Client: Which surface of the target does this binder cover?

Consultant: The nanobody lies across the cysteine-bearing N-terminal loop of a Zn-ribbon-containing protein from Methanopyri, reaching neighbouring strands, another loop and a helix. Every structure and binding effect discussed here is computed, not measured.

Client: The target sequence is: MSLRCPRCGGPVRPSLDRLECEECEWSKELRSRPRKDTRLKWMKEYARRFLREEFDDCGVSEVIVRGPRGKGAGYLAATVYVDDHHKAIGKDGSRVKEVEEKLETLADELGVPPVRITVHPSSALGRR

The starting nanobody is: QVQLQESGGGLVQPGGSLRLSCSASGSISSIYAMGWYRQALGKQRELVANILDNGSTYYIDSVKGRFTISRDNAKNMVYLQMNSLKPEDTAVYFCNAHVFYDDDYGDYEFYWGQGTQVTVSS

Co-folded model of the target and the binder:
């Protein structure tokens, strides 16, 4: 895991022109636009941590982010394994949609494919 | 590729001092920050201190005033002077490096040493 603050060890939010710590005042301006492979790596690492925190109340067993998948630019496939599947999905999938929208802002800023979330029961990992 | 090697750990009585050293080799020109984490038995690894390439330092509250991080850029060394050691400082201490490659800016990698044991016991 490489998005750690060099000052406090906390989580880092990336952008096209800077890295910013979410827990302290540390930031670093980027002198040139990061390469696409780097932006994809950052988006996956950020999404994995964000989803674990966002669904913490549902009992997260694992978060896996892969991709891009699909045709054209595609999407990043995030799979969230939780104990309380219903709570994570929300009525008519509303919670999943809201979380996808929050991640879409960063994905758009980084110029990478959007994240699509699939929620599974923790038992689907084949371990407990 | 950055390789880190710690030294200077050992057994010391409460109130004693130790100086940890960490040497860096490999792609060292891209190192942005170096520092120390520690892991006590049965606990999560925690930050202790960092020093950035511009000389700025950071310490967790529990070690402020007792520990001093410094670096020797000519030798690619980072030191942690640990004074007034307490039993709760007992842990494996890991050197770490944040690497920020000039060409990619986004290859923000995080490297660990193998660790060195510090034991503070009467």
């Amino acid at each position: 895991m490489s998005l750690r603050c060099p000052r406090c060890g906390g989580p880092v939010r990336p952008s096209l022109d800077r890295l910013e710590c979410e827990e302290c005042e540390w930031s670093k301006e980027l002198r040139s636009r990061p390469r696409k492979d780097t932006r994809l790596k950052w988006m996956k690492e950020y999404a994995r941590r964000f989803l674990r925190e966002e669904f913490d109340d549902c009992g997260v067993s694992e978060v896996i982010v892969r991709g891009p998948r699909g045709k054209g630019a595609g999407y990043l496939a995030a799979t969230v394994y939780v104990d309380d599947h219903h709570k994570a999905i929300g009525k008519d999938g509303s919670r999943v949609k809201e979380v996808e929208e929050k991640l879409e802002t960063l994905a758009d800023e980084l110029g990478v494919p959007p994240v699509r979330i699939t929620v599974h029961p923790s038992s689907a990992l084949g371990r407990r | 590729q950055v390789q880190l090697q710690e030294s200077g750990g050992g057994l010391v009585q409460p109130g004693g001092s130790l100086r940890l050293s960490c040497s860096a080799s490999g792609s060292i020109s891209s190192i942005y920050a170096m520092g120390w984490y520690r892991q006590a038995l049965g606990k999560q690894r925690e930050l202790v201190a960092n020093i950035l390439d511009n000389g700025s330092t950071y310490y967790i509250d529990s070690v402020k005033g007792r520990f001093t991080i410094s670096r020797d850029n000519a030798k690619n060394m980072v030191y942690l002077q640990m004074n007034s050691l307490k039993p709760e400082d007992t842990a494996v201490y890991f050197c770490n490096a944040h690497v920020f490659y000039d060409d990619d800016y986004g290859d923000y990698e995080f490297y660990w040493g193998q660790g060195t044991q510090v034991t503070v016991s009467s």

Consultant: Numbering runs sequentially along each chain, not by an antibody scheme. Substitutions are always in the nanobody.

Client: In CDR1, Tyr32 touches the target's Pro6, Trp26 and Lys28, hydrogen-bonding to Trp26. What does Y32R do?

Consultant: It is predicted to be damaging. No reliable binding arrangement emerges, perhaps because flexible arginine cannot replace an aromatic ring against proline and tryptophan.

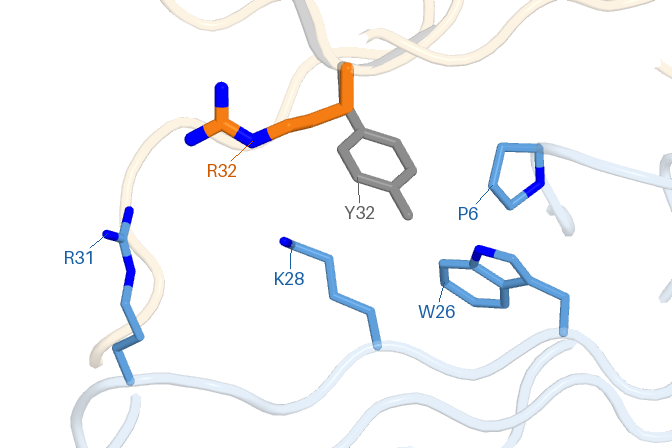
Y32R, overlaid on the earlier pose near target Pro6, Trp26 and Lys28, with the old side chain gray, the new one orange and target residues blue. Dashes in these pictures mark polar contacts in a single prediction; a bond that most other predictions lack is treated as absent in the text.

Client: Tyr105 in CDR3 rests against the target's Ser32. What about Y105T?

Consultant: This candidate is predicted to be advantageous and becomes the running best. Threonine touches Ser32, Arg33 and Pro34, while the binder's Asp103 gains a salt bridge to target Lys28 and its Asp104 a backbone hydrogen bond to Arg31. Some contacts at Arg4 and Pro6 lapse, but the smaller residue probably lets CDR3 settle closer.

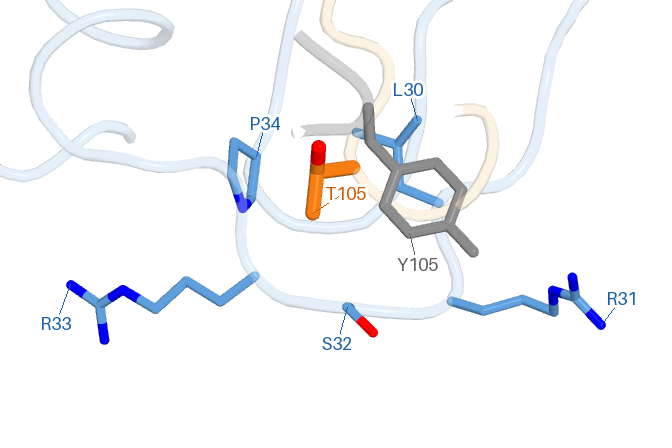
Y105T beside target Ser32, Arg33 and Pro34.

Client: His98, also in CDR3, lies against target Pro6. And H98F?

Consultant: The substitution is predicted to be advantageous, so it joins Y105T. The contact is still with Pro6; a nonpolar ring plausibly suits proline's hydrocarbon surface better.

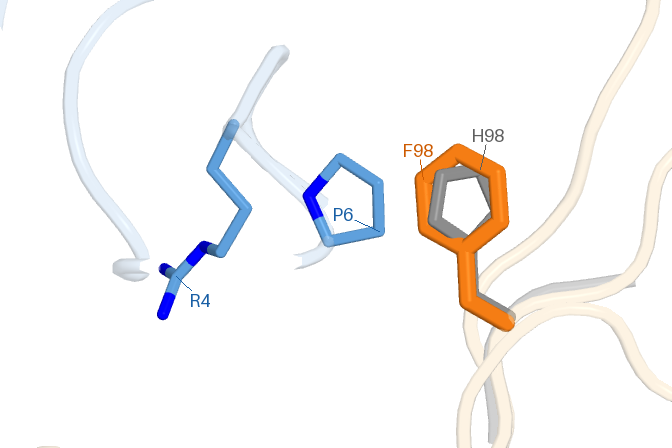
H98F near target Arg4 and Pro6.

Client: Gly106 in CDR3 only grazes the target's Leu19, Leu30 and Trp42. How does G106S fare?

Consultant: It is predicted to be severely damaging, and the complex cannot be modelled with confidence. The loop may need a backbone shape that glycine adopts most easily.

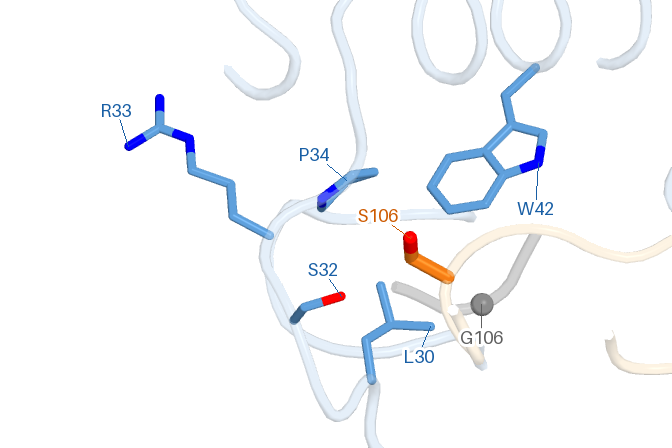
G106S near target Leu30, Ser32 and Trp42.

Client: Tyr108 in CDR3 touches target Leu3, with a backbone hydrogen bond to Lys41. What follows from Y108H?

Consultant: An advantageous change is predicted, and it carries forward. Histidine trades those contacts for a hydrogen bond to the target's Ser2 backbone. A compact polar ring may fit better beside the chain's beginning.

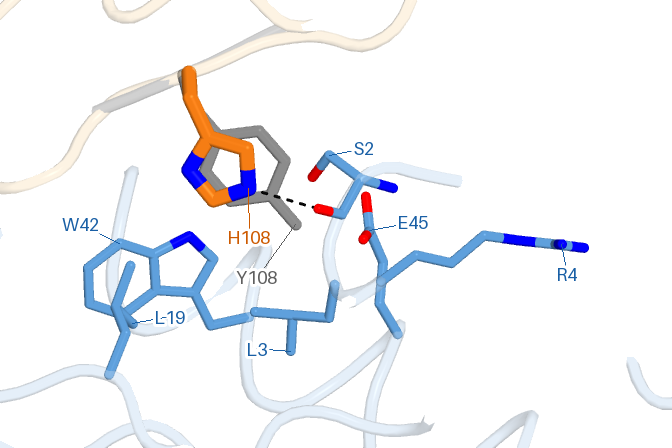
Y108H near target Ser2, Leu3 and Trp42.

Client: Phe98 now sits against target Pro6. Suppose it changes again, as F98R?

Consultant: That is predicted to be very damaging, leaving no trustworthy pose. Arginine gives up the ring and brings positive charge near the target's Arg4, either of which could hurt.

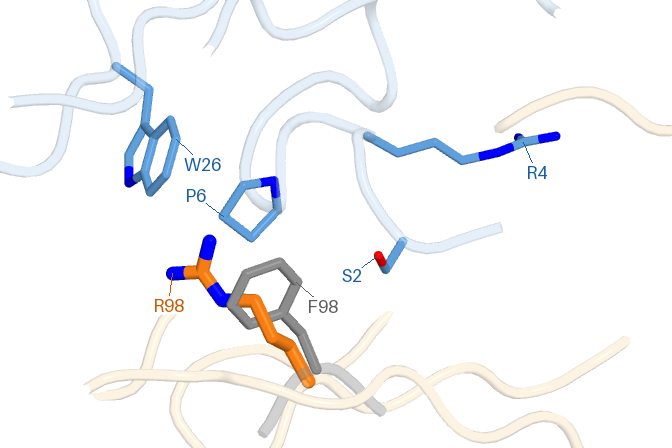
F98R, overlaid on the earlier pose near target Arg4 and Pro6.

Client: Leu52 in CDR2 also contacts target Pro6. What of L52Y?

Consultant: The candidate is predicted to be strongly damaging. Tyrosine lies against Pro6 and Arg7 and hydrogen-bonds to their backbone, but the binder's Tyr32 no longer rests on target Trp26. The added bulk may disturb a more valuable contact.

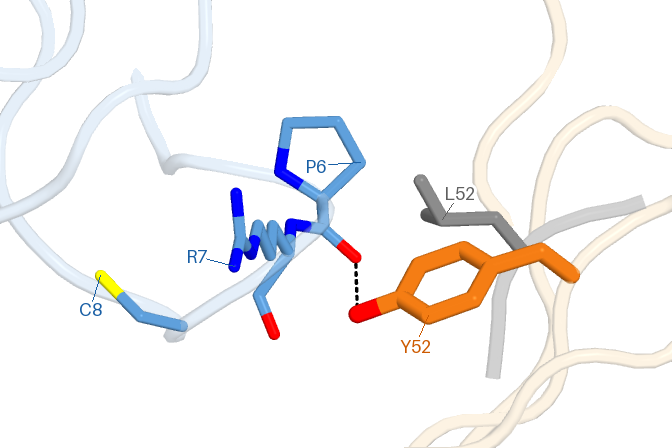
L52Y beside target Pro6, Arg7 and Cys8.

Client: Asn50 in CDR2 hydrogen-bonds to the target backbone at Pro6 and Arg7, and leans on Arg7. How about N50K?

Consultant: This one is predicted to be damaging. Lysine merely brushes Cys5, Pro6 and Arg7, and the binder's Asp103 loses its salt bridge to Arg31. Despite gains elsewhere, the short amide's fit to the backbone seems hard to replace.

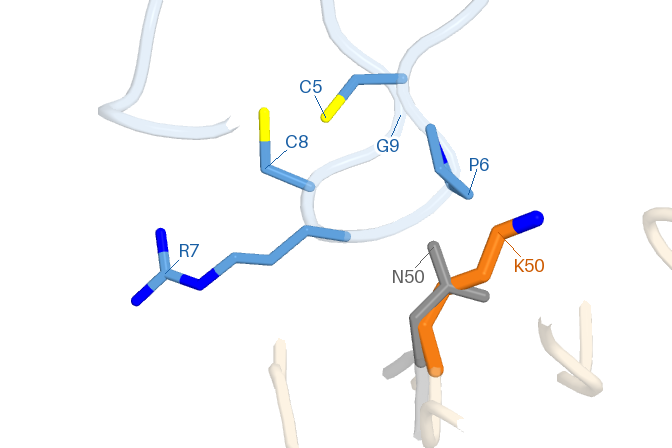
N50K near target Cys5, Pro6 and Arg7.

Client: Back at Gly106, lightly touching target Leu19, Leu30 and Trp42, what does G106L do?

Consultant: A heavily damaging effect is predicted. Leucine reaches Leu19, Lys28 and Leu30, but the binder's Asp103 loses its salt bridges to Lys28 and Arg31. As with serine, adding a side chain may distort the loop.

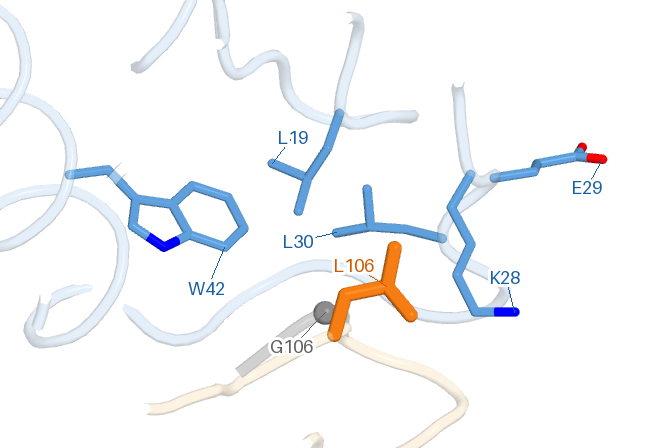
G106L near target Leu19, Lys28 and Leu30.

Client: Phe110 in CDR3 lies along the target's Ser2 and Arg4. And F110H?

Consultant: It is predicted to be advantageous and enters the running best. Histidine keeps those contacts and hydrogen-bonds to the Arg4 backbone, while the binder's Asp107 gains a salt bridge to Lys41. A ring that can also hydrogen-bond apparently suits this polar patch.

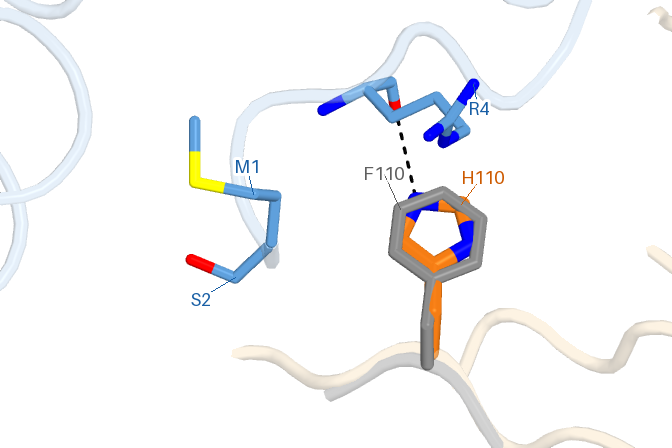
F110H beside target Ser2 and Arg4.

Client: Asp103 in CDR3 forms salt bridges with target Lys28 and Arg31. What happens with D103G?

Consultant: It is predicted to be tolerated, scarcely changing anything, and the running best keeps aspartate. Glycine only skims Lys28, Glu29 and Leu30, and the bridge from binder Asp107 to Lys41 also goes. These charge pairs may contribute little, so their loss alone probably does not explain the damage from N50K or G106L.

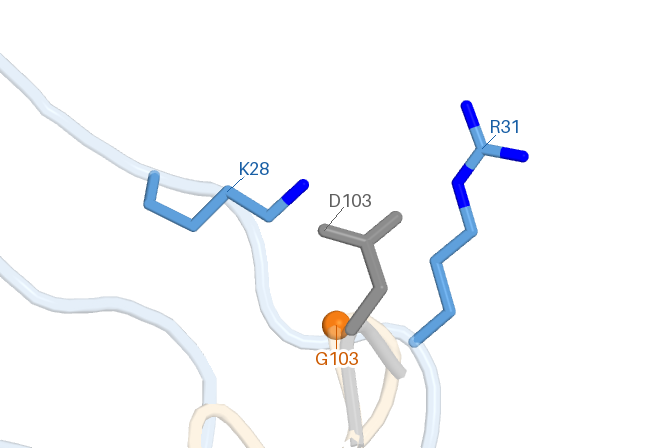
D103G near target Lys28 and Arg31.

Client: Take Gly106 again, just within reach of target Leu19, Leu30 and Trp42. What about G106D?

Consultant: It is predicted to be severely damaging. Aspartate touches Leu30 and Arg31 and hydrogen-bonds to the Arg31 and Ser32 backbone, but the binder's Asp104 loses its hold on Arg31, and Asp103 its bridge to Lys28. Polar, hydrophobic and charged replacements all fare badly, suggesting that the loop needs glycine itself.

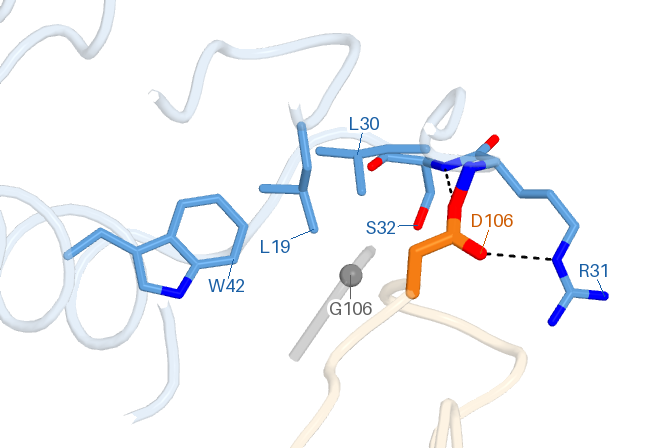
G106D near target Leu30, Arg31 and Ser32.

Client: For Phe98, against target Pro6, what does F98N bring?

Consultant: The prediction is strongly damaging, with no dependable pose. Asparagine is neutral, so charge cannot be the whole story here; losing the ring is the likelier shared cause.

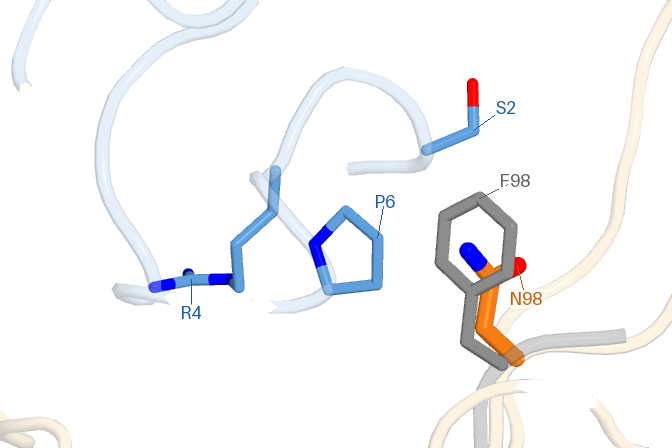
F98N, overlaid on the earlier pose near target Arg4 and Pro6.

Client: Leu52 still touches target Pro6. How does L52Q compare?

Consultant: This substitution is predicted to be tolerated, about level with the running best, which retains leucine. Glutamine leaves Pro6 and just grazes Trp26, while the binder's Ser56 gains a hydrogen bond to Arg7. Avoiding bulk here seems to matter more than touching proline.

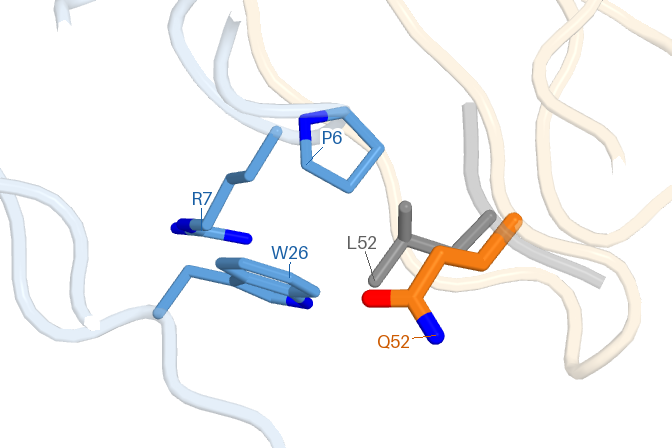
L52Q near target Pro6, Arg7 and Trp26.

Client: Tyr32 rests on target Pro6 and Trp26, hydrogen-bonding to the latter. And Y32M?

Consultant: It is predicted to be damaging. Methionine makes no lasting target contact, and the binder's Asn50 no longer nestles against Pro6 and Arg7. Like arginine, it lacks the hydroxyl-bearing ring that probably anchors this region.

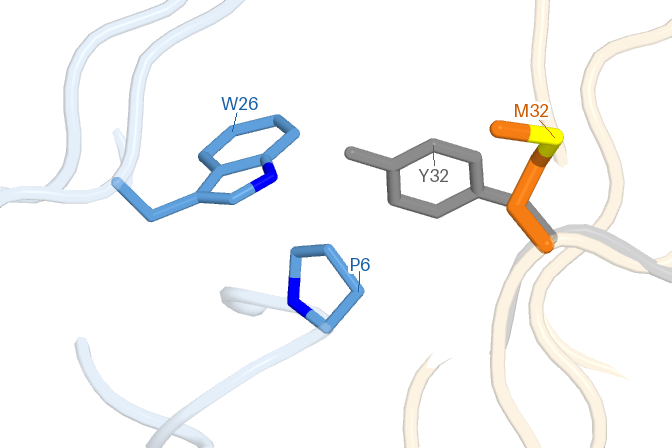
Y32M near target Pro6 and Trp26.

Client: Which design is best overall?

Consultant: The one combining Y105T, H98F, Y108H and F110H. It is predicted to be far better than the start, with a confidently modelled interface.

Its sequence is: QVQLQESGGGLVQPGGSLRLSCSASGSISSIYAMGWYRQALGKQRELVANILDNGSTYYIDSVKGRFTISRDNAKNMVYLQMNSLKPEDTAVYFCNAFVFYDDDTGDHEHYWGQGTQVTVSS

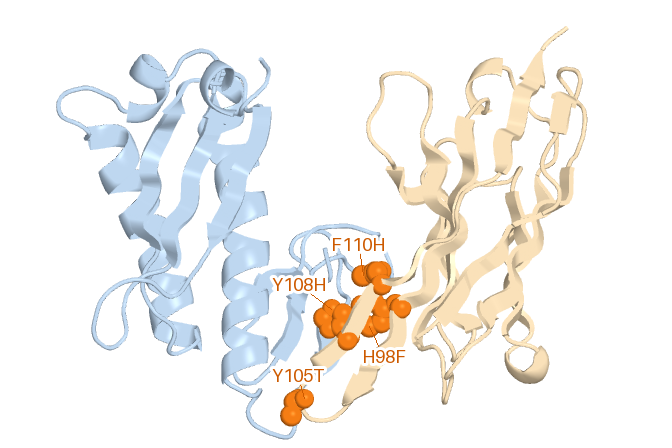
The whole final complex, with the target pale blue, the binder pale orange and side chains differing from the start as orange spheres.

Client: What does this target want from a binder?

Consultant: The predictions favor surrounding the target's Pro6 with binder rings, Tyr32 and Phe98, while Asn50 hydrogen-bonds to the adjoining backbone. Binder Leu47 and Tyr58 cover target Cys8, though their importance is untested. In CDR3, they favor histidines at 108 and 110 to hydrogen-bond with the backbone of target Ser2 and Arg4, a small threonine at 105, and glycine at 106.

The binder's Asp103 and Leu52 appear more negotiable. The predictions disfavor losing the rings at 32 or 98, lysine at 50, a bulky aromatic at 52, and every side chain tried at 106, even those that add contacts.